Biochemist: The target is a dinitrogenase iron-molybdenum cofactor biosynthesis domain-containing protein from unclassified Bacteroidota.

Its sequence is: MIKIAIPCSCNNTIEEYFEKGQQYLLITIINNIIVNKELIKITGGCAFKTNVLEILNNHKIKLLLVNSISEKINCLLNYYGIAIIKNCKGDINNLIDLYLSGDLELLNKKELEQQIN

The starting antibody Fv, with VH and VL each numbered sequentially, is: VH: QVQLLESGGKLVKPGGSLRLSCAASGFTVDDDDMIWIRQAPGKGLEWISYIIADGDSAIYADSLMGRFTISRDNAKNSLYLQMNSLRTEDTAVYYCARLDVTPNPFLGLDPTKLHWGQGTLVTVSS VL: DIVMTQSPLSLPVTPGEPASISCRSSQSLIVRRGNSNLEWYLQKPGQSPQLLIYLASNRESGVPDRFSGSGSGTDFTLKISRVEAEDAGVYYCMQLRQVPFTFGGGTKVEIK

Structure prediction before any mutation:
């Protein structure tokens, strides 16, 4: 079982900057099968970083797909056991397809291995 | 040889309960994901529930509204479907199935195919 | 949910002639290694569904080579090169990409 989070914009595309995300699509995958999708909206301005980490932790998210993320936030999420795939761009459904086909894993293989090891 | 044999299907009244069994041979039931599927007479096929190999985590079709529970008994190498608050629309042939998977070194297993049992008939009628 | 649409709903066929059944999914069924997670089944009267094809194009053991599956992504086809009397029944496609696992509505193949 793996639980994935994707920051979403209003156009069903990935949010360009993780820190600006106001909603997240949470996906539960078992044996490369999508078994649940849940959209979570963030309600809180100034406490954005703390609120997001708590939400990801409470949902036991282990993998985050992002376009861009600051190195400070990346390290913080890695410390809490959340691996990150960067440079994810465009339509959310296409990103999900790339994940399920294994193509996101290939593009980020070295970085993902470092976060898991 | 993977083989699955369902049993326990019978006539029950609405509101009643029934437990279906699925006896597995040719594999260990706790090593693979298991599924229940049903088919109402003269109708198509409907997925019911899915249980993960490495735990008791289970997922159910929303249409069941929490009335069914999937479980395993490793000592008997068997899968169970506990059905409560039965309704006439639950009348169907019930199949268990084993999900065959291919290893993925990064993120687990990829699904490939189902191995089906023979089915057991549940009739819910006054 | 992934909607699986089969066509035709009924297919009368003369023995020895080819048959073709279409299945379309509302979402991509792509999985790893270039596969699509779509299965084809034949259900004969009074029997359980019998697996014919898995991962869109792989023939299950013991299935005659007159059965073939093709397609990727959202559009899939089952072909029978020369239909025999024993091929009569209802054919279903099914996806294993996403819960709920969903089936096509079925195609009844009848021998004329």
């Amino acid at each position: 079982m793996i639980k994935i989070a994707i920051p979403c914009s209003c156009n069903n595309t990935i949010e360009e900057y993780f820190e600006k995300g106001q909603q997240y699509l949470l996906i539960t995958i078992i044996n490369n099968i999508i078994v649940n999708k849940e959209l979570i909206k963030i309600t809180g301005g100034c406490a954005f970083k703390t609120n997001v980490l708590e939400i990801l932790n409470n949902h036991k998210i282990k993998l985050l797909l992002v376009n861009s993320i600051s190195e400070k936030i990346n390290c913080l999420l890695n410390y809490y056991g959340i691996a990150i795939i960067k440079n994810c761009k465009g339509d959310i459904n296409n990103l999900i397809d790339l994940y399920l086909s294994g193509d996101l894993e290939l593009l980020n293989k070295k970085e993902l291995e470092q976060q898991i090891n | 040889q993977v083989q699955l044999l369902e049993s326990g299907g019978k006539l029950v009244k609405p509101g009643g309960s029934l437990r279906l069994s699925c006896a597995a041979s040719g594999f260990t039931v706790d090593d693979d994901d298991m599924i229940w599927i049903r088919q109402a007479p003269g109708k198509g096929l409907e997925w019911i529930s899915y249980i993960i190999a490495d735990g008791d985590s289970a997922i159910y079709a929303d249409s069941l509204m929490g009335r069914f529970t999937i479980s395993r008994d490793n000592a008997k190498n068997s899968l169970y479907l506990q059905m409560n608050s039965l309704r006439t629309e639950d009348t169907a042939v019930y199949y268990c199935a084993r999900l065959d998977v291919t290893p993925n070194p990064f993120l687990g297993l990829d699904p490939t195919k189902l191995h089906w049992g023979q089915g057991t008939l549940v009739t819910v009628s006054s | 949910d992934i909607v699986m649409t089969q066509s035709p709903l009924s297919l009368p066929v003369t023995p020895g002639e080819p048959a073709s059944i279409s299945c379309r999914s509302s979402q991509s069924l792509i999985v790893r290694r270039g596969n699509s997670n779509l299965e084809w089944y034949l259900q004969k009267p009074g029997q359980s569904p019998q697996l014919l094809i898995y991962l869109a194009s792989n023939r299950e053991s013991g299935v005659p080579d007159r059965f073939s599956g093709s397609g990727s992504g959202t559009d899939f086809t089952l072909k029978i090169s020369r239909v025999e009397a024993e091929d009569a029944g209802v054919y279903y496609c099914m996806q294993l990409r996403q819960v709920p696992f969903t089936f096509g509505g079925g195609t009844k193949v009848e021998i004329k």

Structural biologist: All structures and binding effects here are computed, and would take experiments to confirm.

Biochemist: The first round is VH D110K, in CDR-H3. What happens?

Structural biologist: Computed binding goes down. The aspartate rests against target N32 and hydrogen-bonds to it, whereas the lysine variant cannot be placed reliably on the target. Lysine's side chain cannot accept a hydrogen bond, which may explain the loss. The starting design remains the current lead.

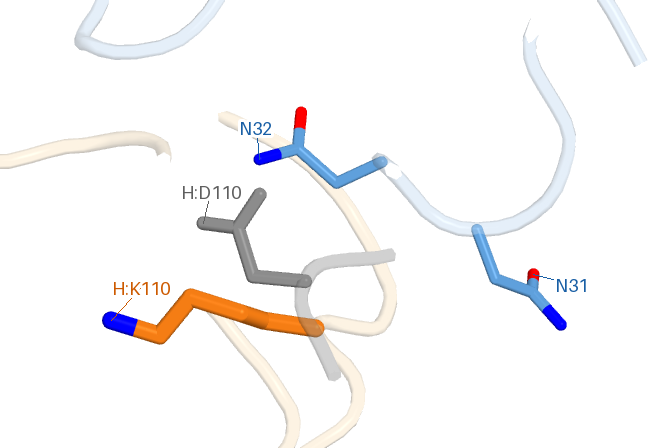
VH D110K is shown near target N31 and N32, with the old side chain gray, the new one orange and target residues blue. Only one of the repeated predictions is pictured each time, with dashes for its possible hydrogen bonds; the discussion ignores those that don't recur across predictions.

Biochemist: What about VH Y50N, in CDR-H2?

Structural biologist: It is predicted to be harmful and is dropped. The tyrosine lies against target I33 and V35. The variant has no dependable bound structure, but a small, polar asparagine would probably cover these hydrophobic residues poorly.

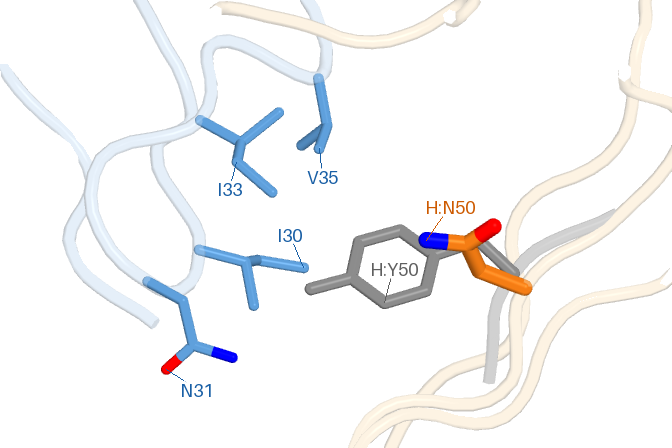
VH Y50N is laid onto the earlier design's pose, beside target I30, N31, I33 and V35.

Biochemist: And the CDR-L1 pair, VL V31I/R32P?

Structural biologist: That gives a poorer predicted binder, so neither edit stays. VL V31 only grazes the target, but VL R32 makes a backbone hydrogen bond with target L100, contacts S101 and G102, and forms a salt bridge with E105. Proline lacks both the charge and a backbone NH. That could matter, though the variant's placement is uncertain and the two edits cannot be separated.

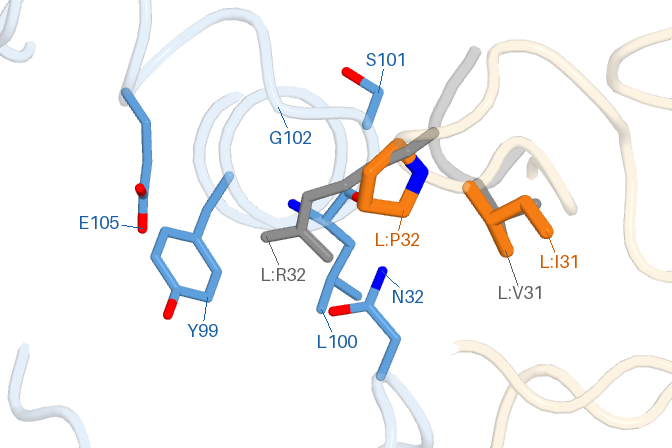
VL V31I/R32P appears with target N32, Y99, L100, S101, G102 and E105.

Biochemist: How does VH L109M, in CDR-H3, fare?

Structural biologist: Computed binding is about unchanged, and the edit is not kept. Leucine contacts target N31 and shares a backbone hydrogen bond with N32, while methionine only brushes both. Those contacts apparently can loosen at little cost.

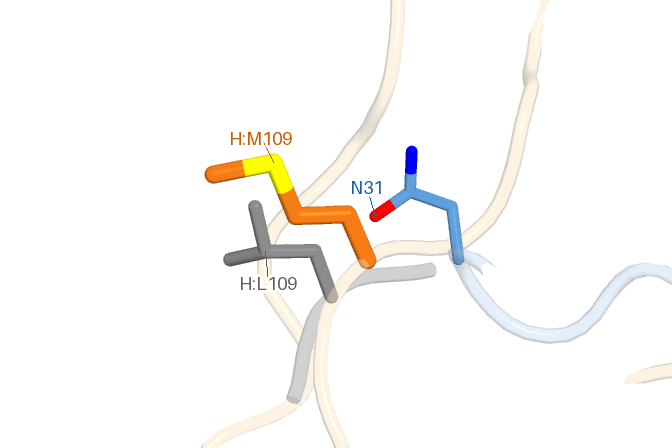
VH L109M is shown beside target N31.

Biochemist: What does VH D32S do in CDR-H1?

Structural biologist: It is favored by the calculation and joins the current lead. Neither aspartate nor the smaller, uncharged serine touches the target consistently, so the contacts don't explain the gain.

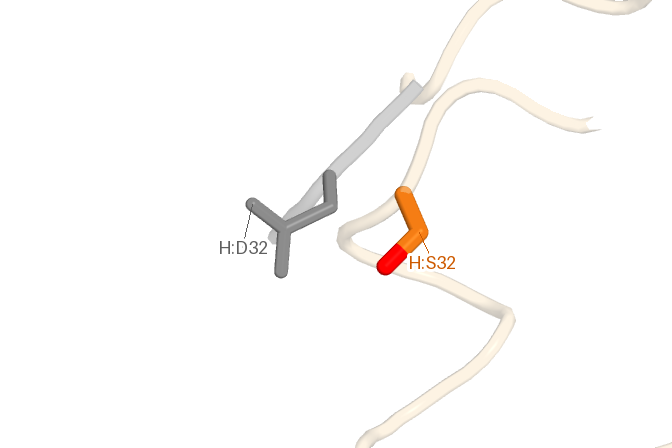
VH D32S is shown with no target residue close enough to draw.

Biochemist: And VL Q98K, in CDR-L3?

Structural biologist: Computed binding goes down sharply, so glutamine stays. It sits against target I34, between VL R97 and V99, which both hydrogen-bond to that residue's backbone. With lysine, no trustworthy arrangement emerges. A positive charge near target K37 might disturb this pairing.

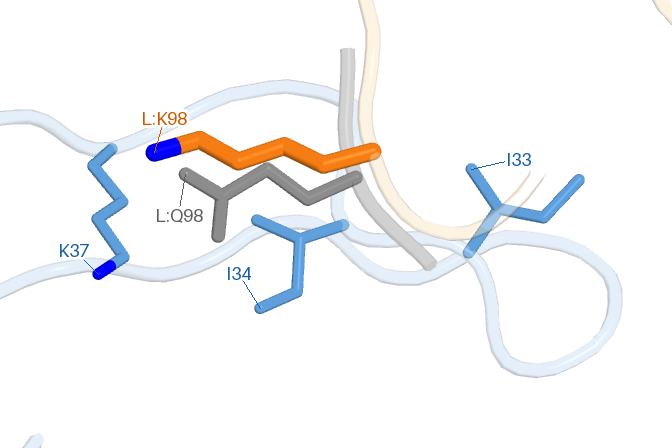
VL Q98K appears with target I33, I34 and K37.

Biochemist: This round has VH D54E/F106S, in CDR-H2 and CDR-H3. What is the result?

Structural biologist: The pair makes a better predicted binder, and both edits enter the current lead. VH D54 has no stable contact, while the longer glutamate reaches target M1. VH F106 lies against target E105 beforehand, and serine gives that up. Elsewhere, VH Y50 gains contact with target V35, VH T112 with target I33, and VL V31 with target N32. Meanwhile VH D33 loses its hydrogen bond to target N31, and VH I59 leaves target V35. The interface seems to resettle, and neither edit can be credited alone.

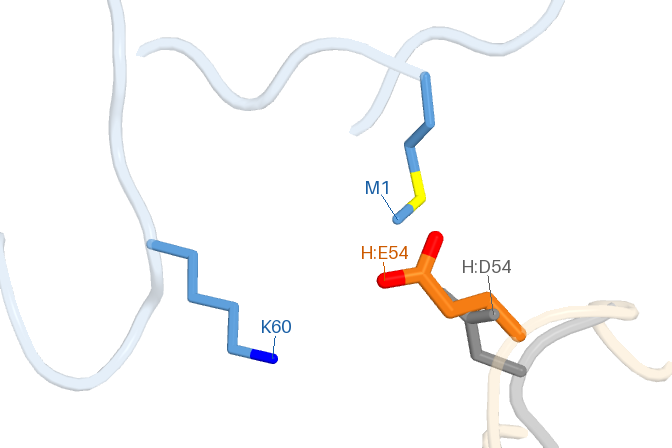
VH D54E is shown near target M1 and K60, with the old binder laid onto the new pose.

Biochemist: What happens with VH Y50R?

Structural biologist: The calculation disfavors it, and tyrosine stays. Arginine still contacts target V35, but VH E54 loses touch with target M1. Since asparagine also fares poorly, this hydrophobic patch probably prefers an aromatic ring to a strongly polar side chain.

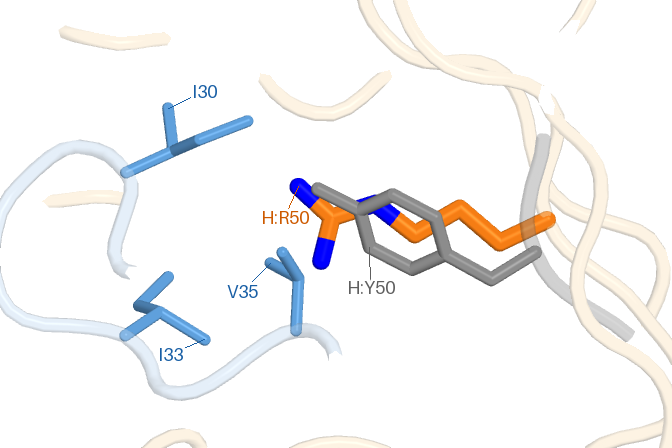
VH Y50R appears beside target I30, I33 and V35.

Biochemist: And VL R32F?

Structural biologist: It is predicted to be very harmful and is discarded. In the current lead, arginine's backbone hydrogen-bonds to that of target L100. The variant gives no reliable bound structure. Phenylalanine could in principle make the same bond, so I suspect its rigid bulk or the missing charge near target E105.

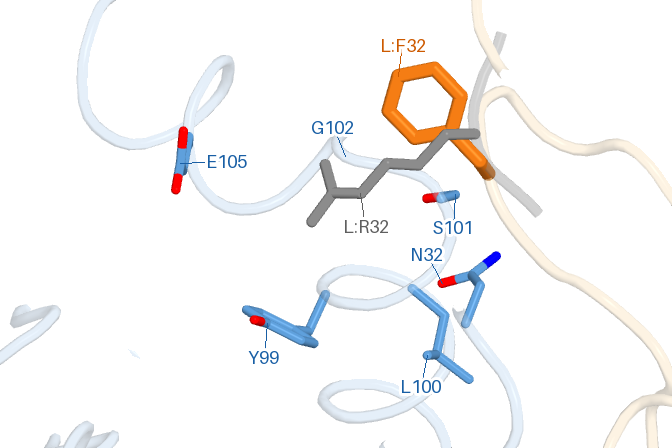
VL R32F is shown with target N32, Y99, L100, S101, G102 and E105.

Biochemist: How about VH L99W, in CDR-H3?

Structural biologist: Computed binding goes down, so leucine stays. Leucine scarcely reaches target I33, while tryptophan packs against it. New hydrogen bonds link VH D110 and T112 to target N31, and VL R32 to target N32, but VH V101 loses its contact with target N31. The large ring may distort the loop, at a cost the added contacts don't repay.

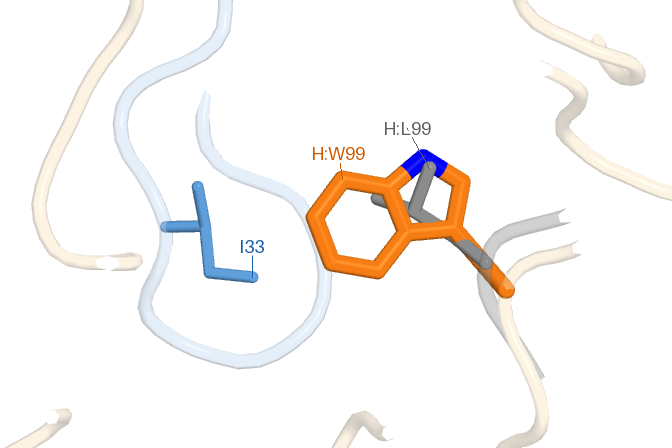
VH L99W appears next to target I33.

Biochemist: In the same loop, what does VH P111A do?

Structural biologist: It yields a poorer predicted binder and is dropped. Neither residue holds a steady target contact here, yet VH Y50, E54 and T112 lose their contacts with target V35, M1 and I33, respectively. Proline's rigidity may support a loop shape that seats the rest of VH.

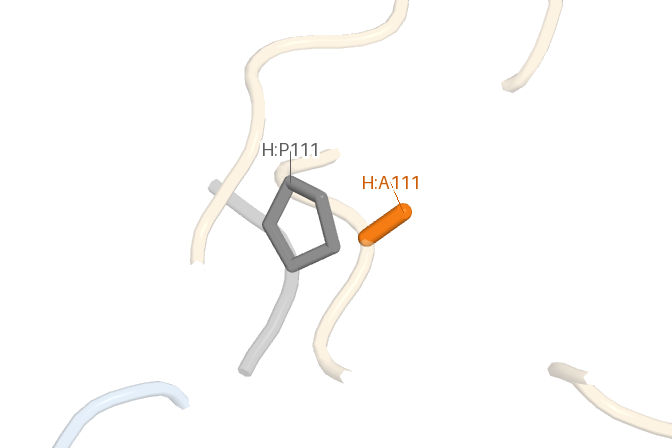
VH P111A is shown with no target residue within drawing distance.

Biochemist: What about VL R32K?

Structural biologist: It is predicted to be harmless but no improvement, so the current lead keeps arginine. Lysine preserves the backbone hydrogen bond with target L100. Set beside the phenylalanine and proline variants, this suggests that a flexible, positive side chain suits the position.

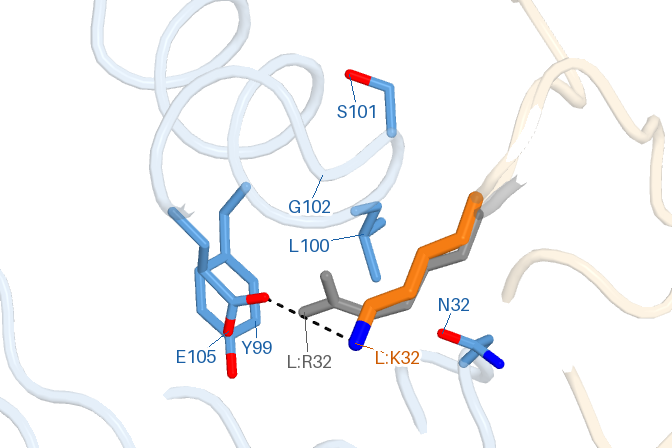
VL R32K appears with target N32, Y99, L100, S101, G102 and E105.

Biochemist: And VH G55D, in CDR-H2?

Structural biologist: Computed binding goes up, and the edit is carried into the current lead. Glycine has no lasting contact, whereas aspartate lightly touches target M1 and K3. Attraction to that lysine's positive charge is plausible, although no salt bridge is modelled.

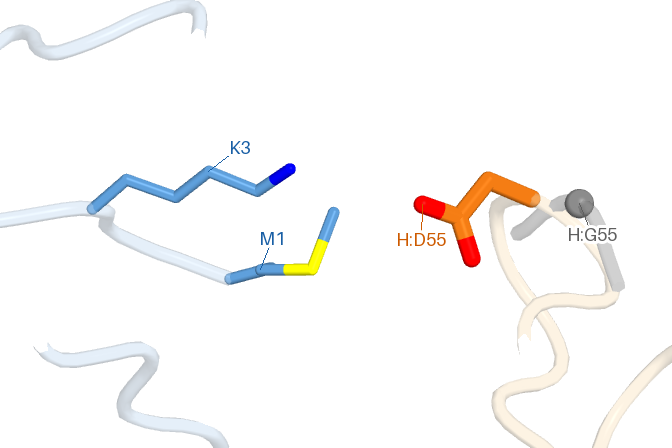
VH G55D is shown near target M1 and K3.

Biochemist: How does the nearby VH S57T fare?

Structural biologist: The calculation is essentially indifferent, and serine stays. Neither residue engages the target steadily, so the added methyl group probably has nothing there to pack against.

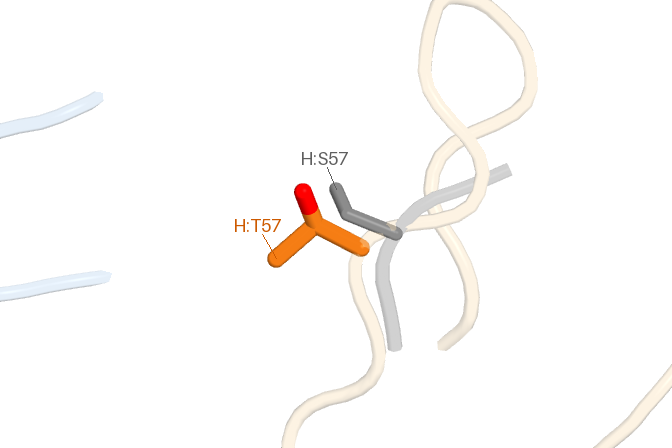
VH S57T appears with no target residue near enough to include.

Biochemist: What comes of VL N37Y, in CDR-L1?

Structural biologist: Computed binding stays about level, and the edit is not adopted. Asparagine only skims target N32 and I33. Tyrosine settles against both and hydrogen-bonds to the backbone of target N31. The cost of burying polar groups may offset those contacts.

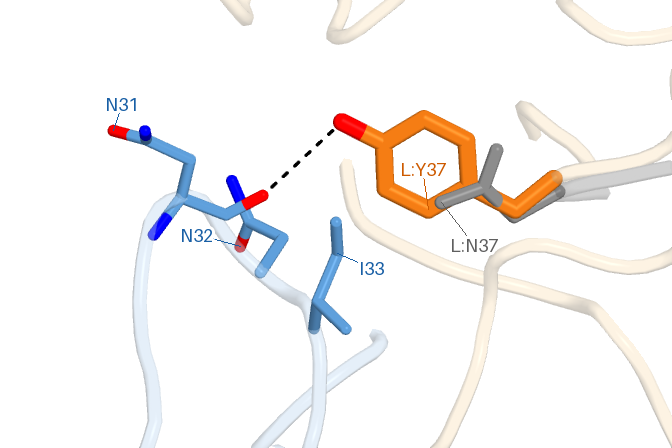
VL N37Y is shown with target N31, N32 and I33.

Biochemist: And VH L109M, now made on the current lead?

Structural biologist: It is again predicted to be harmless, without benefit, and leucine stays. Methionine fits against target N32, which leucine hardly reaches, and VL R32 gains a hydrogen bond to the backbone of target Y99. The position appears to tolerate either of these similarly sized hydrophobic residues.

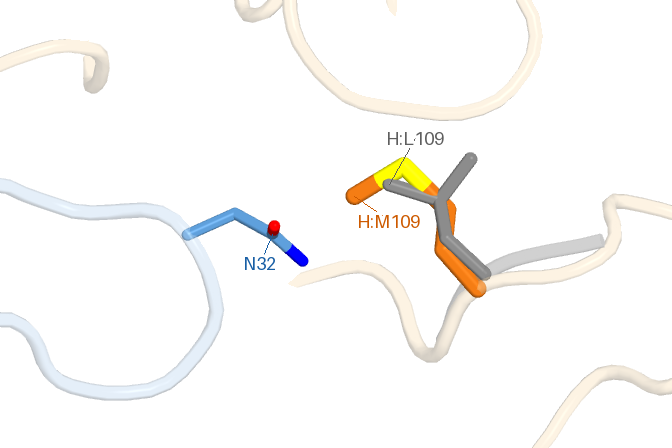
VH L109M appears beside target N32.

Biochemist: Which design comes out best overall?

Structural biologist: The one carrying VH D32S/D54E/G55D/F106S, with VL unchanged. It is a far better predicted binder than the start, and its modelled interface is moderately confident.

Its sequence is: VH: QVQLLESGGKLVKPGGSLRLSCAASGFTVDDSDMIWIRQAPGKGLEWISYIIAEDDSAIYADSLMGRFTISRDNAKNSLYLQMNSLRTEDTAVYYCARLDVTPNPSLGLDPTKLHWGQGTLVTVSS VL: DIVMTQSPLSLPVTPGEPASISCRSSQSLIVRRGNSNLEWYLQKPGQSPQLLIYLASNRESGVPDRFSGSGSGTDFTLKISRVEAEDAGVYYCMQLRQVPFTFGGGTKVEIK

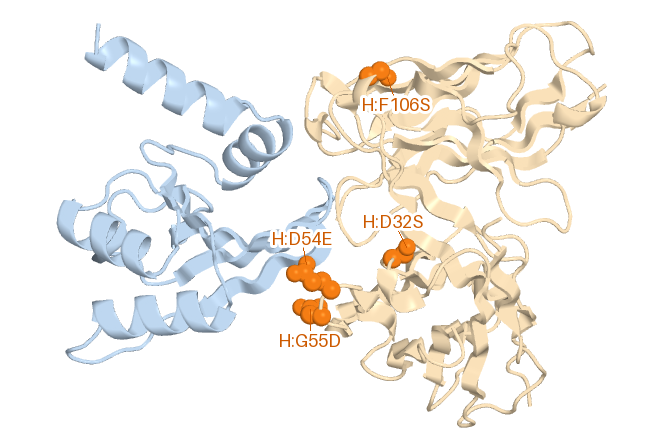
The whole final complex is shown with the target pale blue, the binder pale orange and side chains that differ from the start as orange spheres.

Biochemist: So what does this target want from a binder?

Structural biologist: The predictions favor backbone pairing with its strand at I34, surrounded by hydrophobic packing. VL R97 and V99 supply the pairing, and VL R97 also forms a salt bridge with target D97. VH Y50, I52 and I59 and VL V99 cover target V35, while VL F101 and VH T112 meet target I33. VH V101 and VL V31 rest against target N31 and N32, respectively.

They also favor an aromatic ring at VH 50, proline at VH 111, and arginine or lysine at VL 32, near target L100 and E105. Acidic residues at VH 54 and 55 appear to suit the region around target M1 and K3, though VH E54 is only assessed together with VH S106. Serine is preferred to aspartate at VH 32, for no evident contact reason.

The largest predicted penalties come from lysine at VL 98 and phenylalanine at VL 32. Lysine at VH 110 and tryptophan at VH 99 are also disfavored. Extra contacts alone, as with VH L99W or VL N37Y, are not enough to raise computed binding.